The target was an acylphosphatase-1-like protein (isoform X1) from Polyphaga, possibly just one domain of it. Its binding site, occupied by a nanobody, centred on a loop flanked by strands and a helix. All structures and outcomes here came from computer modelling, and none was measured.

Target sequence: MVNSKFCLLFVFLGLKLSENEKVSDMNSDDKLFSVKFEIYGRVQGVFFRKYTQSEATKLGVKGWCRNTDRDTVEGTLEGSKKRLNAMKHWLQTKGSPKSRIDRAVFQDEHEIEGFTFDGFTSRSTVLVSEFHRTNQLSHIFG

Starting nanobody: QVQLVESGGGLVQAGGSLRLSCAASGSIFIGNAMGWYRQAPGKQRELVAAITYSGRPYYADSVKGRFTLSRDNAKNTVYLQMNSLKPEDTAVYYCNVEGGDDYWGQGTQVTVSS

The two are predicted to dock like this:
Amino acid sequence: MVNSKFCLLFVFLGLKLSENEKVSDMNSDDKLFSVKFEIYGRVQGVFFRKYTQSEATKLGVKGWCRNTDRDTVEGTLEGSKKRLNAMKHWLQTKGSPKSRIDRAVFQDEHEIEGFTFDGFTSRSTVLVSEFHRTNQLSHIFG
Amino acid sequence: QVQLVESGGGLVQAGGSLRLSCAASGSIFIGNAMGWYRQAPGKQRELVAAITYSGRPYYADSVKGRFTLSRDNAKNTVYLQMNSLKPEDTAVYYCNVEGGDDYWGQGTQVTVSS
Repeated sequence: MVNSKFCLLFVFLGLKLSENEKVSDMNSDDKLFSVKFEIYGRVQGVFFRKYTQSEATKLGVKGWCRNTDRDTVEGTLEGSKKRLNAMKHWLQTKGSPKSRIDRAVFQDEHEIEGFTFDGFTSRSTVLVSEFHRTNQLSHIFG
Repeated sequence: QVQLVESGGGLVQAGGSLRLSCAASGSIFIGNAMGWYRQAPGKQRELVAAITYSGRPYYADSVKGRFTLSRDNAKNTVYLQMNSLKPEDTAVYYCNVEGGDDYWGQGTQVTVSS
């Protein structure tokens, strides 16, 4: 089922908050935002989540991503507006080397008081086994 | 804890067939994309085929039409049916879960003689 409204939505959900250089907020403090995303295309089985985690970490964007039973990748991004815009651009245009991005949807962007995630996690059932396999007393986040 | 066991490799003449299996421990693999990769001596490991969460397969161009990837979620197993094998398909074949780069199994050797 194809709906032209879906196409229009994904462009505007994550966009156009180009605040005029934040003249009113201008100092070193960046407001933080949260946005949900879902990426359509050849995005499963091509290490898309791993590259998403790597890029998010590089940009200082926190959150998570996972594969869905719709054959998409979905997740949440947290960060300053500038960092989120960079991350959205990457999700829309680049992805992992073997991926093909057909459509990116961003929804529910809103200001948050602080980060709710500790870094960026690629969620899968393998994460539990990685923690177990290391057998470390220190948590992998330490 | 999570283990990936590849099997089904062997020596086969060109034009022949083999069926590779990858059995994963635990139910944590059922909800993930799974892939088959191969590495010939002196070459980088390359994606051969992947199958999505919902069971939709993708193939490298070099194997399209010859290989078929399927999954059996009840058995935590993926299968790679390899037909019309060519000497260029000679490699160690590895199974892995997407995003689990640290969980490579031993692999299974496939050797295709001319």

Numbering ran sequentially along each chain, without an antibody numbering scheme. In the starting design, which served as the first lead, CDR2 faced target Arg42, Gln44 and Asn67 to Asp71, while CDR3 met the stretch from Gln44 to Arg49.

## Round 1

The first variant was T52I+Y58D+D102E. Binder Thr52 lay against target Gln44 and hydrogen-bonded to Asp71, binder Tyr58 rested on target Arg42, and binder Asp102 had no stable partner. In this binder, the edits were predicted to reduce binding. No reliable pose emerged, so the responsible edit remained unknown.

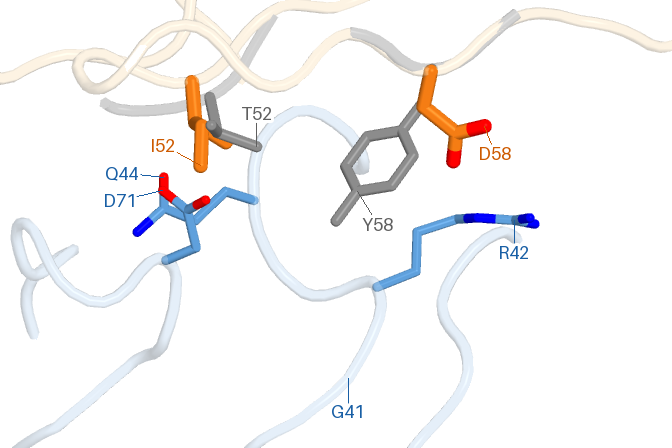
Y58D and T52I overlaid on the lead's pose near target Arg42, Gln44 and Asp71, with old side chains gray, new ones orange and target residues blue. These views use one predicted model apiece and draw its polar contacts as dashes; the description keeps to bonds found in a majority of the models.

## Round 2

T52N+G99A+Y103D changed binder Thr52, beside target Gln44 and Asp71, along with binder Gly99, which grazed target Arg49, and Tyr103, which had no lasting contact. When introduced into this binder, the edits impaired predicted binding. The placement became uncertain, perhaps partly because CDR3 needed glycine's flexibility.

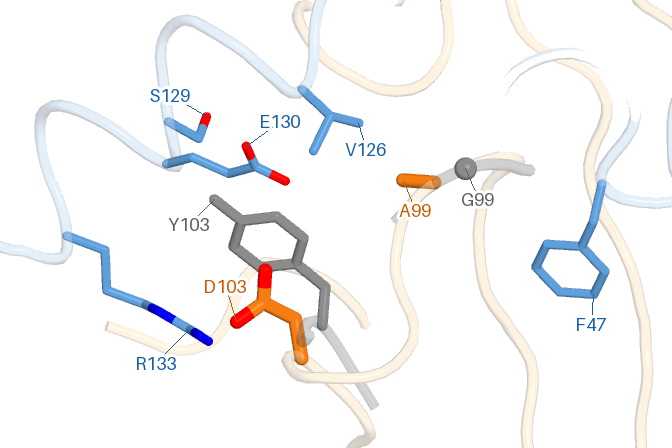
G99A and Y103D overlaid on the lead's pose near target Phe47, Val126 and Glu130.

## Round 3

Next came Y53S+E98P+G99M. Besides Gly99, this replaced binder Tyr53, which covered target Asn67 to Asp69, and binder Glu98, which hydrogen-bonded to the backbone of target Gly45, Phe47 and Phe48 and paired with Arg49. Versus the current lead, the modelled variant was probably the weaker binder. It had no dependable pose, plausibly because proline cannot supply a carboxylate's bonds.

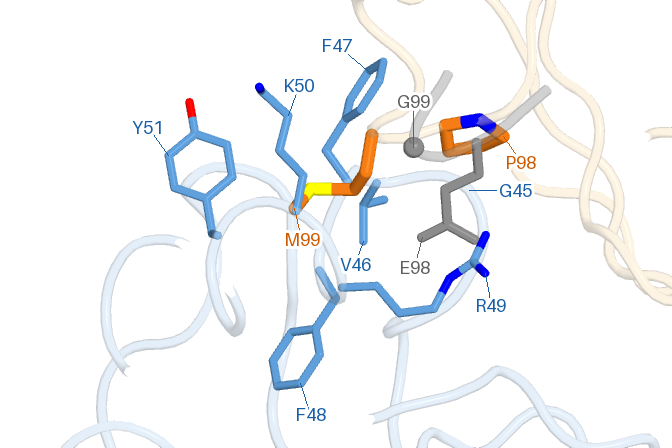
E98P and G99M overlaid on the lead's pose beside target Gly45 to Tyr51.

## Round 4

I28T+Y53N+S54E altered binder Ile28, which had no steady partner, Tyr53, over target Asn67 to Asp69, and binder Ser54, hydrogen-bonded to target Asp71. The combination was predicted to reduce binding. Its position was unresolved, though a glutamate near target Asp69 and Asp71 could have been repelled.

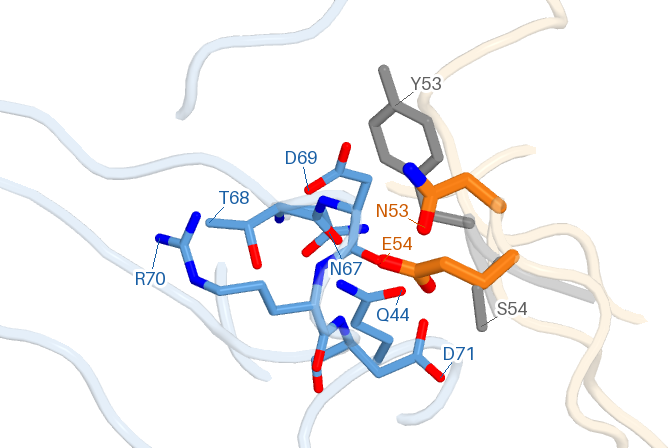
Y53N and S54E overlaid on the lead's pose near target Gln44, Asp69 and Asp71.

## Round 5

Y53R+Y58R+Y103F replaced three binder tyrosines: the first lay on target Asn67 to Asp69, the second on target Arg42, and the third had no consistent contact. Introducing these edits impaired computed binding. No convincing complex formed, and like charges at binder position 58 and target Arg42 may have contributed.

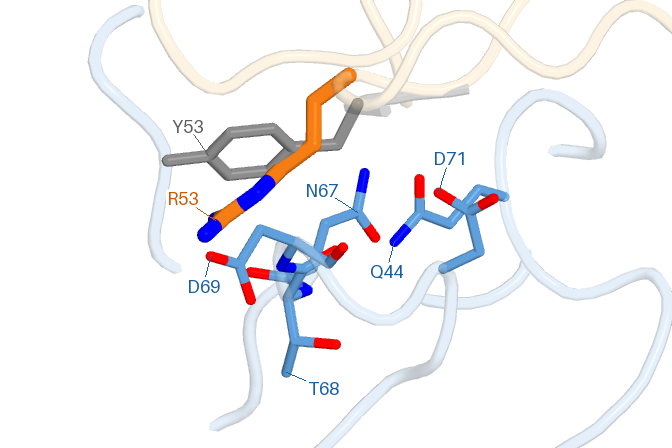
Y53R overlaid on the lead's pose near target Gln44, Asn67 and Asp69.

## Round 6

I28L+Y53R+D102N again changed the binder tyrosine over target Asn67 to Asp69, this time alongside two residues without stable contacts. Against the current lead, the variant was predicted to be the weaker binder. It too lacked a reliable pose. Arginine might have suited target Asp69 in charge, but its length may have fitted poorly.

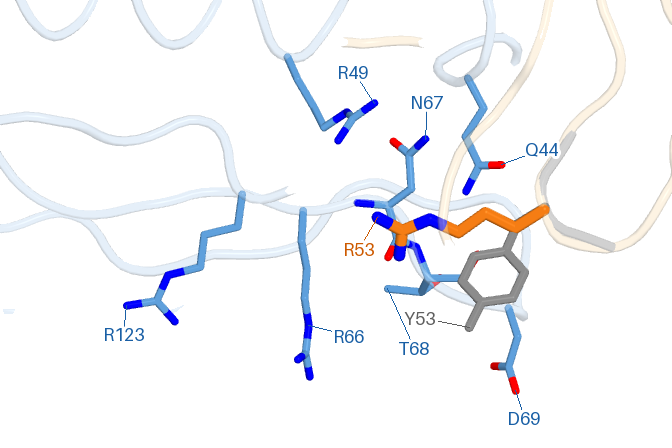
Y53R overlaid on the lead's pose near target Arg49, Arg66 and Asp69.

## Round 7

T52S+R56Y+D102G changed the unengaged binder Asp102 and two partners of target Asp71: binder Thr52, a hydrogen-bond partner, and Arg56, a salt-bridge partner. In this binder, the edits reduced predicted binding. The pose was uncertain, and losing the positive charge opposite Asp71 was a plausible cause.

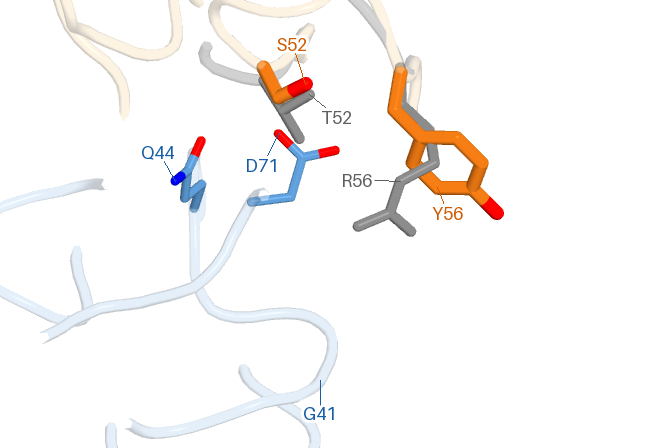
T52S and R56Y overlaid on the lead's pose near target Gln44 and Asp71.

## Round 8

Y53T+E98D+D102E edited binder Tyr53, on target Asn67 to Asp69, binder Glu98, bonded to the target backbone and Arg49, and the unengaged binder Asp102. When introduced, the edits were predicted to improve binding greatly, and the variant became the current lead.

Binder Thr53 hydrogen-bonded to target Gln44 and the backbone of Thr68. Binder Asp98 kept the salt bridge to target Arg49 and now bonded to the backbone of Gly45, Val46 and Phe47. Such a run of backbone NH groups can cradle a carboxylate, and the shorter acid may have fitted better. The longer binder Glu102 reached target Phe47 and formed a salt bridge with Lys50. No edit could be credited alone, and D102E had also been part of round 1's losing variant.

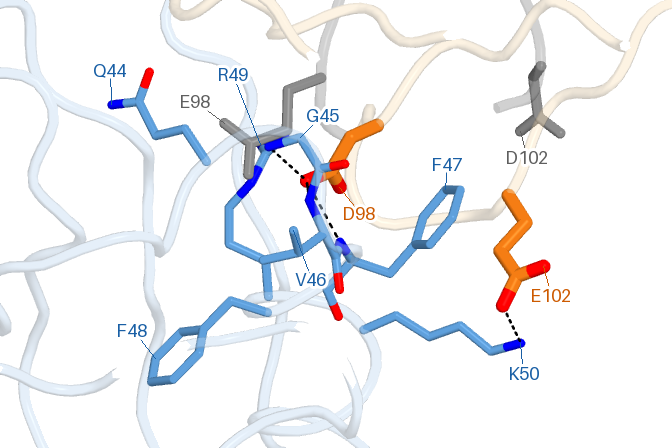
E98D and D102E beside target Gly45, Phe47, Arg49 and Lys50.

## Round 9

T52I+N96I replaced binder Thr52, which touched target Gln44 and Asp71, and binder Asn96, which lay against target Phe47. Versus the current lead, the variant was predicted to be a far stronger binder, and it took over as lead.

Binder Ile52 still touched both partners, without a hydrogen bond, while Ile96 offered target Phe47 a nonpolar surface, probably a better match for an aromatic ring. Elsewhere, binder Leu47 met target Arg42, binder Ile30 met target Glu130, and binder Ala50 eased away from target Gly45. Given round 1, the effect of T52I may have depended on the accompanying residues.

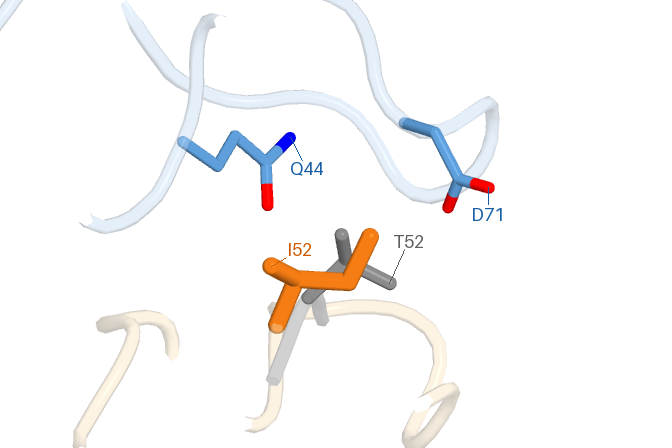
T52I beside target Gln44 and Asp71.

## Round 10

Y58F+G100S+D101E changed binder Tyr58, which rested on target Arg42 and now also hydrogen-bonded to the backbone of Gln44. Binder Gly100 only brushed target Arg49, Lys50 and Ser122, and binder Asp101 brushed target Phe47. In this binder, the edits were predicted to reduce binding sharply.

Binder Phe58 stayed on target Arg42 but lost the hydrogen bond with nothing in exchange, and Ser100 may have constrained CDR3. A new salt bridge from binder Glu101 to target Lys50 evidently did not compensate.

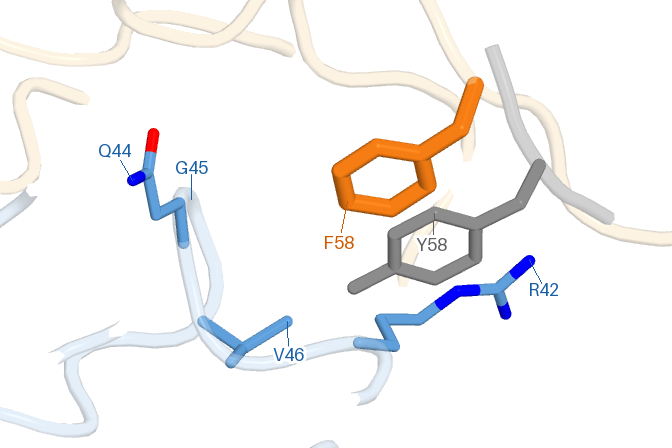
Y58F beside target Arg42 and Gln44.

## Round 11

A50V+D98L replaced binder Ala50, in faint contact with target Gly45, and binder Asp98, bonded to the target loop and Arg49. Introducing the pair severely impaired predicted binding. No credible pose remained, most likely because leucine could provide neither the side-chain hydrogen bonds nor the charge.

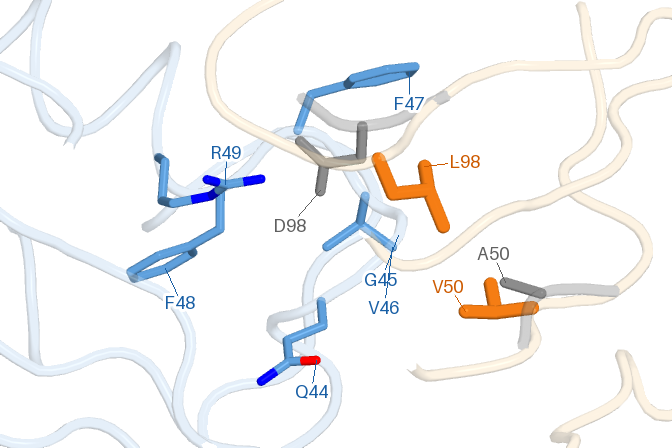
D98L and A50V overlaid on the lead's pose beside target Gln44 to Arg49.

## Round 12

A33V+A50D+I52V altered binder Ala33, on target Gln44, binder Ala50, near target Gly45, and binder Ile52, against target Gln44 and Asp71. Compared with the current lead, the modelled variant was probably the weaker binder.

Binder Val33 shifted to target Gly45, while binder Asp50 found no bonding partner and Val52 kept both of Ile52's neighbours. Hydrogen bonds from binder Asn32 to target Arg49 and binder Tyr58 to target Gln44 vanished, although binder Ser54 gained one to target Asp71. The larger residues at 33 and 50 may have crowded the loop.

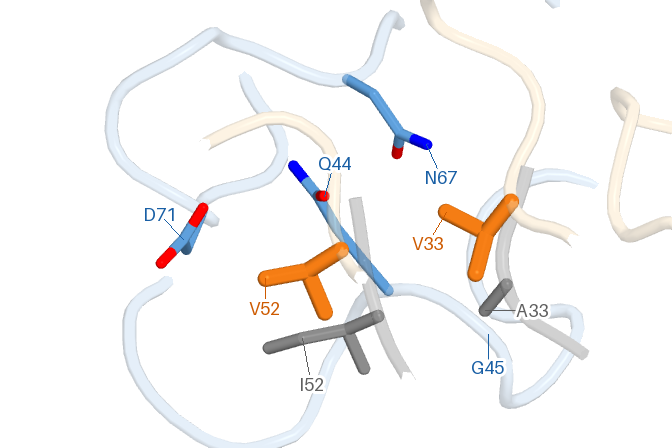
A33V and I52V near target Gln44, Gly45 and Asp71.

## Round 13

T53Q+Y58D+Y59E changed binder Thr53, bonded to target Gln44 and lying on Thr68 and Asp69. It also replaced binder Tyr58, on target Arg42 and Gln44, and binder Tyr59, which had no steady contact. In this binder, the edits boosted predicted binding, and the variant became the current lead.

Binder Gln53 kept its backbone bond to target Gln44 and hydrogen-bonded to Asp69. Binder Asp58 formed a salt bridge with target Arg42, which Glu59 only grazed. Binder Gly31 gained a backbone bond to target Arg49, while Ile30 and Ala33 each lost a contact. Like Phe58, Asp58 gave up the bond to target Gln44, but its charge pairing may have repaid the loss. Y58D had not sufficed in round 1, so context probably mattered.

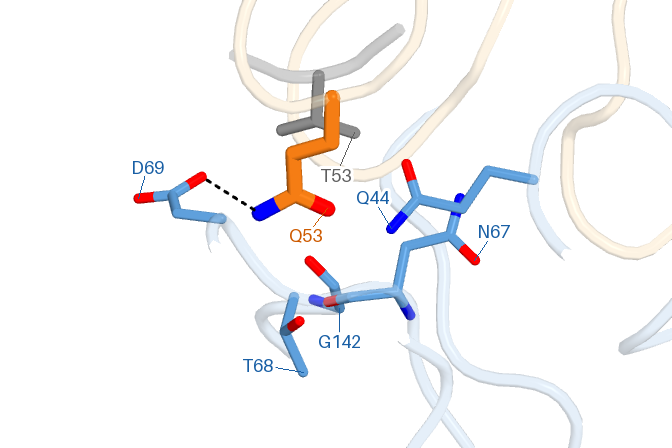
T53Q near target Gln44, Asn67 and Asp69, with the previous binder overlaid on the new pose.

## Round 14

R56E+I96M replaced binder Arg56, salt-bridged to target Asp71, and binder Ile96, against target Phe47. When introduced, the edits were predicted to impair binding greatly.

Binder Met96 still touched target Phe47 and added Gly45, but binder Glu56 had no stable partner. Binder Gln53 lost target Asn67 and Asp69, and binder Gly31 lost target Arg49. Charge reversal opposite Asp71 was the likelier cause, consistent with round 7.

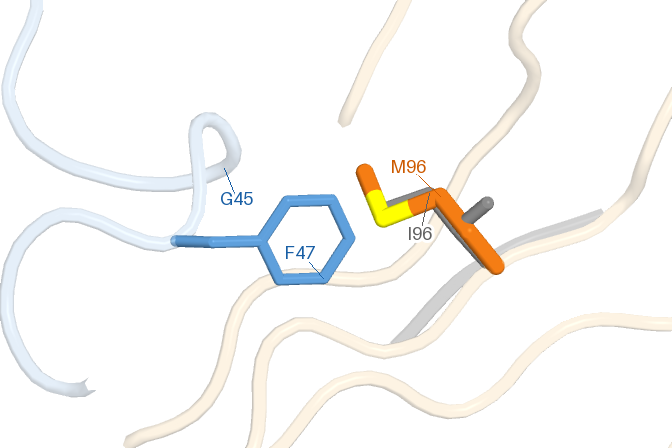
I96M beside target Gly45 and Phe47.

## Round 15

I30L+G100A changed two lightly engaged residues: binder Ile30, near target Thr125, and binder Gly100, near target Arg49, Lys50, Ser122 and Ser124. Versus the current lead, the variant was predicted to be a much weaker binder.

Both replacements made only glancing contacts. Binder Asn32 gained a hydrogen bond to target Ser124, but binder Gly31 and Gln53 lost theirs to target Arg49 and Asp69. The contacts did not readily explain so large a drop, though here and in round 10 CDR3 may have needed glycine's backbone freedom.

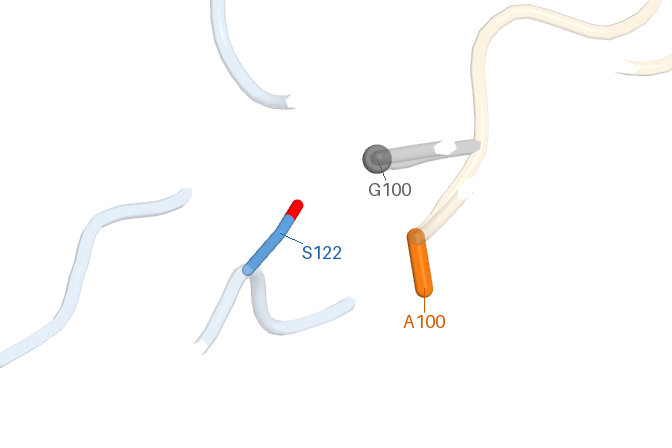
G100A near target Ser122, with the previous binder overlaid on the new pose.

## Round 16

I52V+S54N+G99D altered binder Ile52, against target Gln44 and Asp71, binder Ser54, touching target Asp69 and bonded to Asp71, and binder Gly99, whose backbone now bonded to target Ser124. The edits reduced predicted binding sharply. No trustworthy pose emerged, as with earlier replacements of Ser54 or Gly99, suggesting little room at one or both.

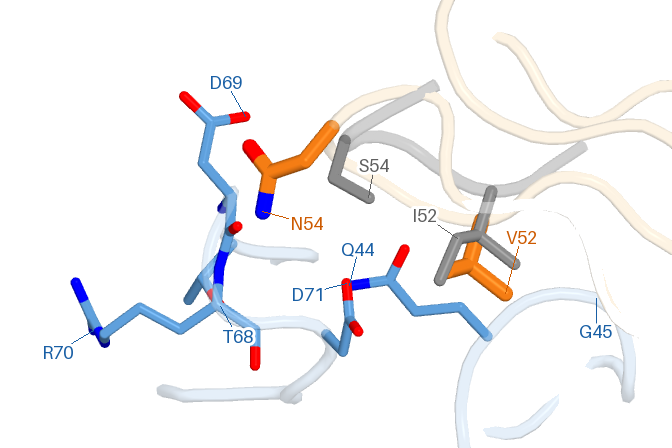
I52V and S54N overlaid on the lead's pose near target Gln44, Asp69 and Asp71.

## Round 17

D98A+E102Q neutralized binder Asp98, bonded to the target loop and Arg49, and binder Glu102, paired with target Lys50. When introduced into this binder, the edits severely impaired computed binding. The variant could not be placed reliably, probably because it had lost both acids facing the target's basic helix.

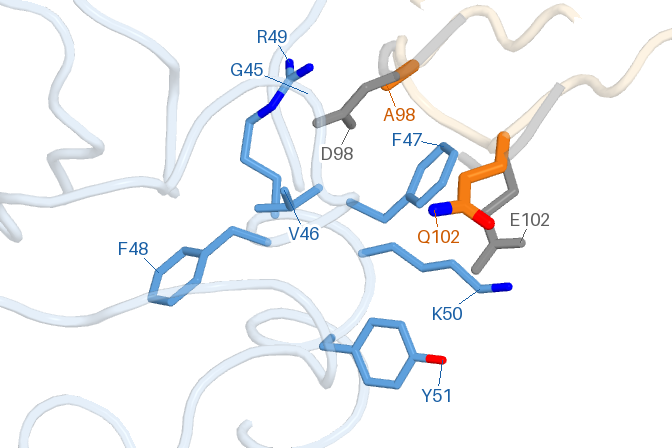
D98A and E102Q overlaid on the lead's pose near target Phe47, Arg49 and Lys50.

## What the target wanted

The round 13 design was the best overall, with a confidently modelled interface and far better predicted binding than the start. It carried T52I+Y53Q+Y58D+Y59E+N96I+E98D+D102E.

Final nanobody: QVQLVESGGGLVQAGGSLRLSCAASGSIFIGNAMGWYRQAPGKQRELVAAIIQSGRPDEADSVKGRFTLSRDNAKNTVYLQMNSLKPEDTAVYYCIVDGGDEYWGQGTQVTVSS

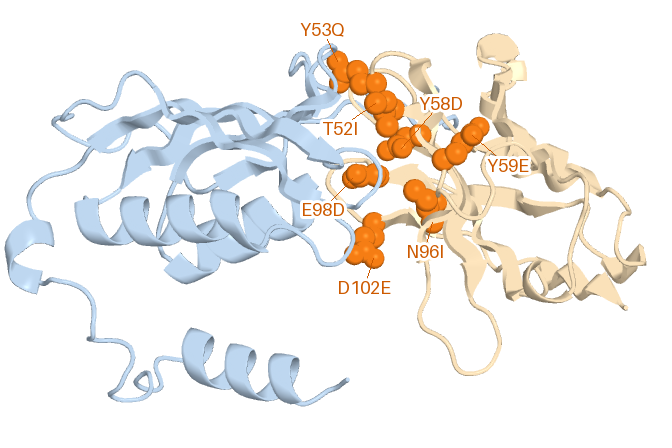
The whole final complex, with the target pale blue, the binder pale orange and side chains differing from the start as orange spheres.

Because edits always came in groups, preferences at single positions remained inferences. The predictions favored a short acid at binder position 98, bonded to the backbone of target Gly45 to Phe47 and paired with Arg49, and a longer acid at 102 to reach target Lys50. They also favored nonpolar cover for target Phe47, supplied by binder Ile96 with framework Tyr37 and Trp104.

In CDR2, the predictions favored Asp58 opposite target Arg42, Ile52 against target Gln44, and a neutral hydrogen-bonding side chain such as Gln53 near target Asp69. Target Asp71 was best served by the binder's small, polar Ser54 and positive Arg56. The predictions argued against removing the acid at binder position 98, placing acids at 54 or 56, enlarging Ala50, or replacing Gly99 and Gly100.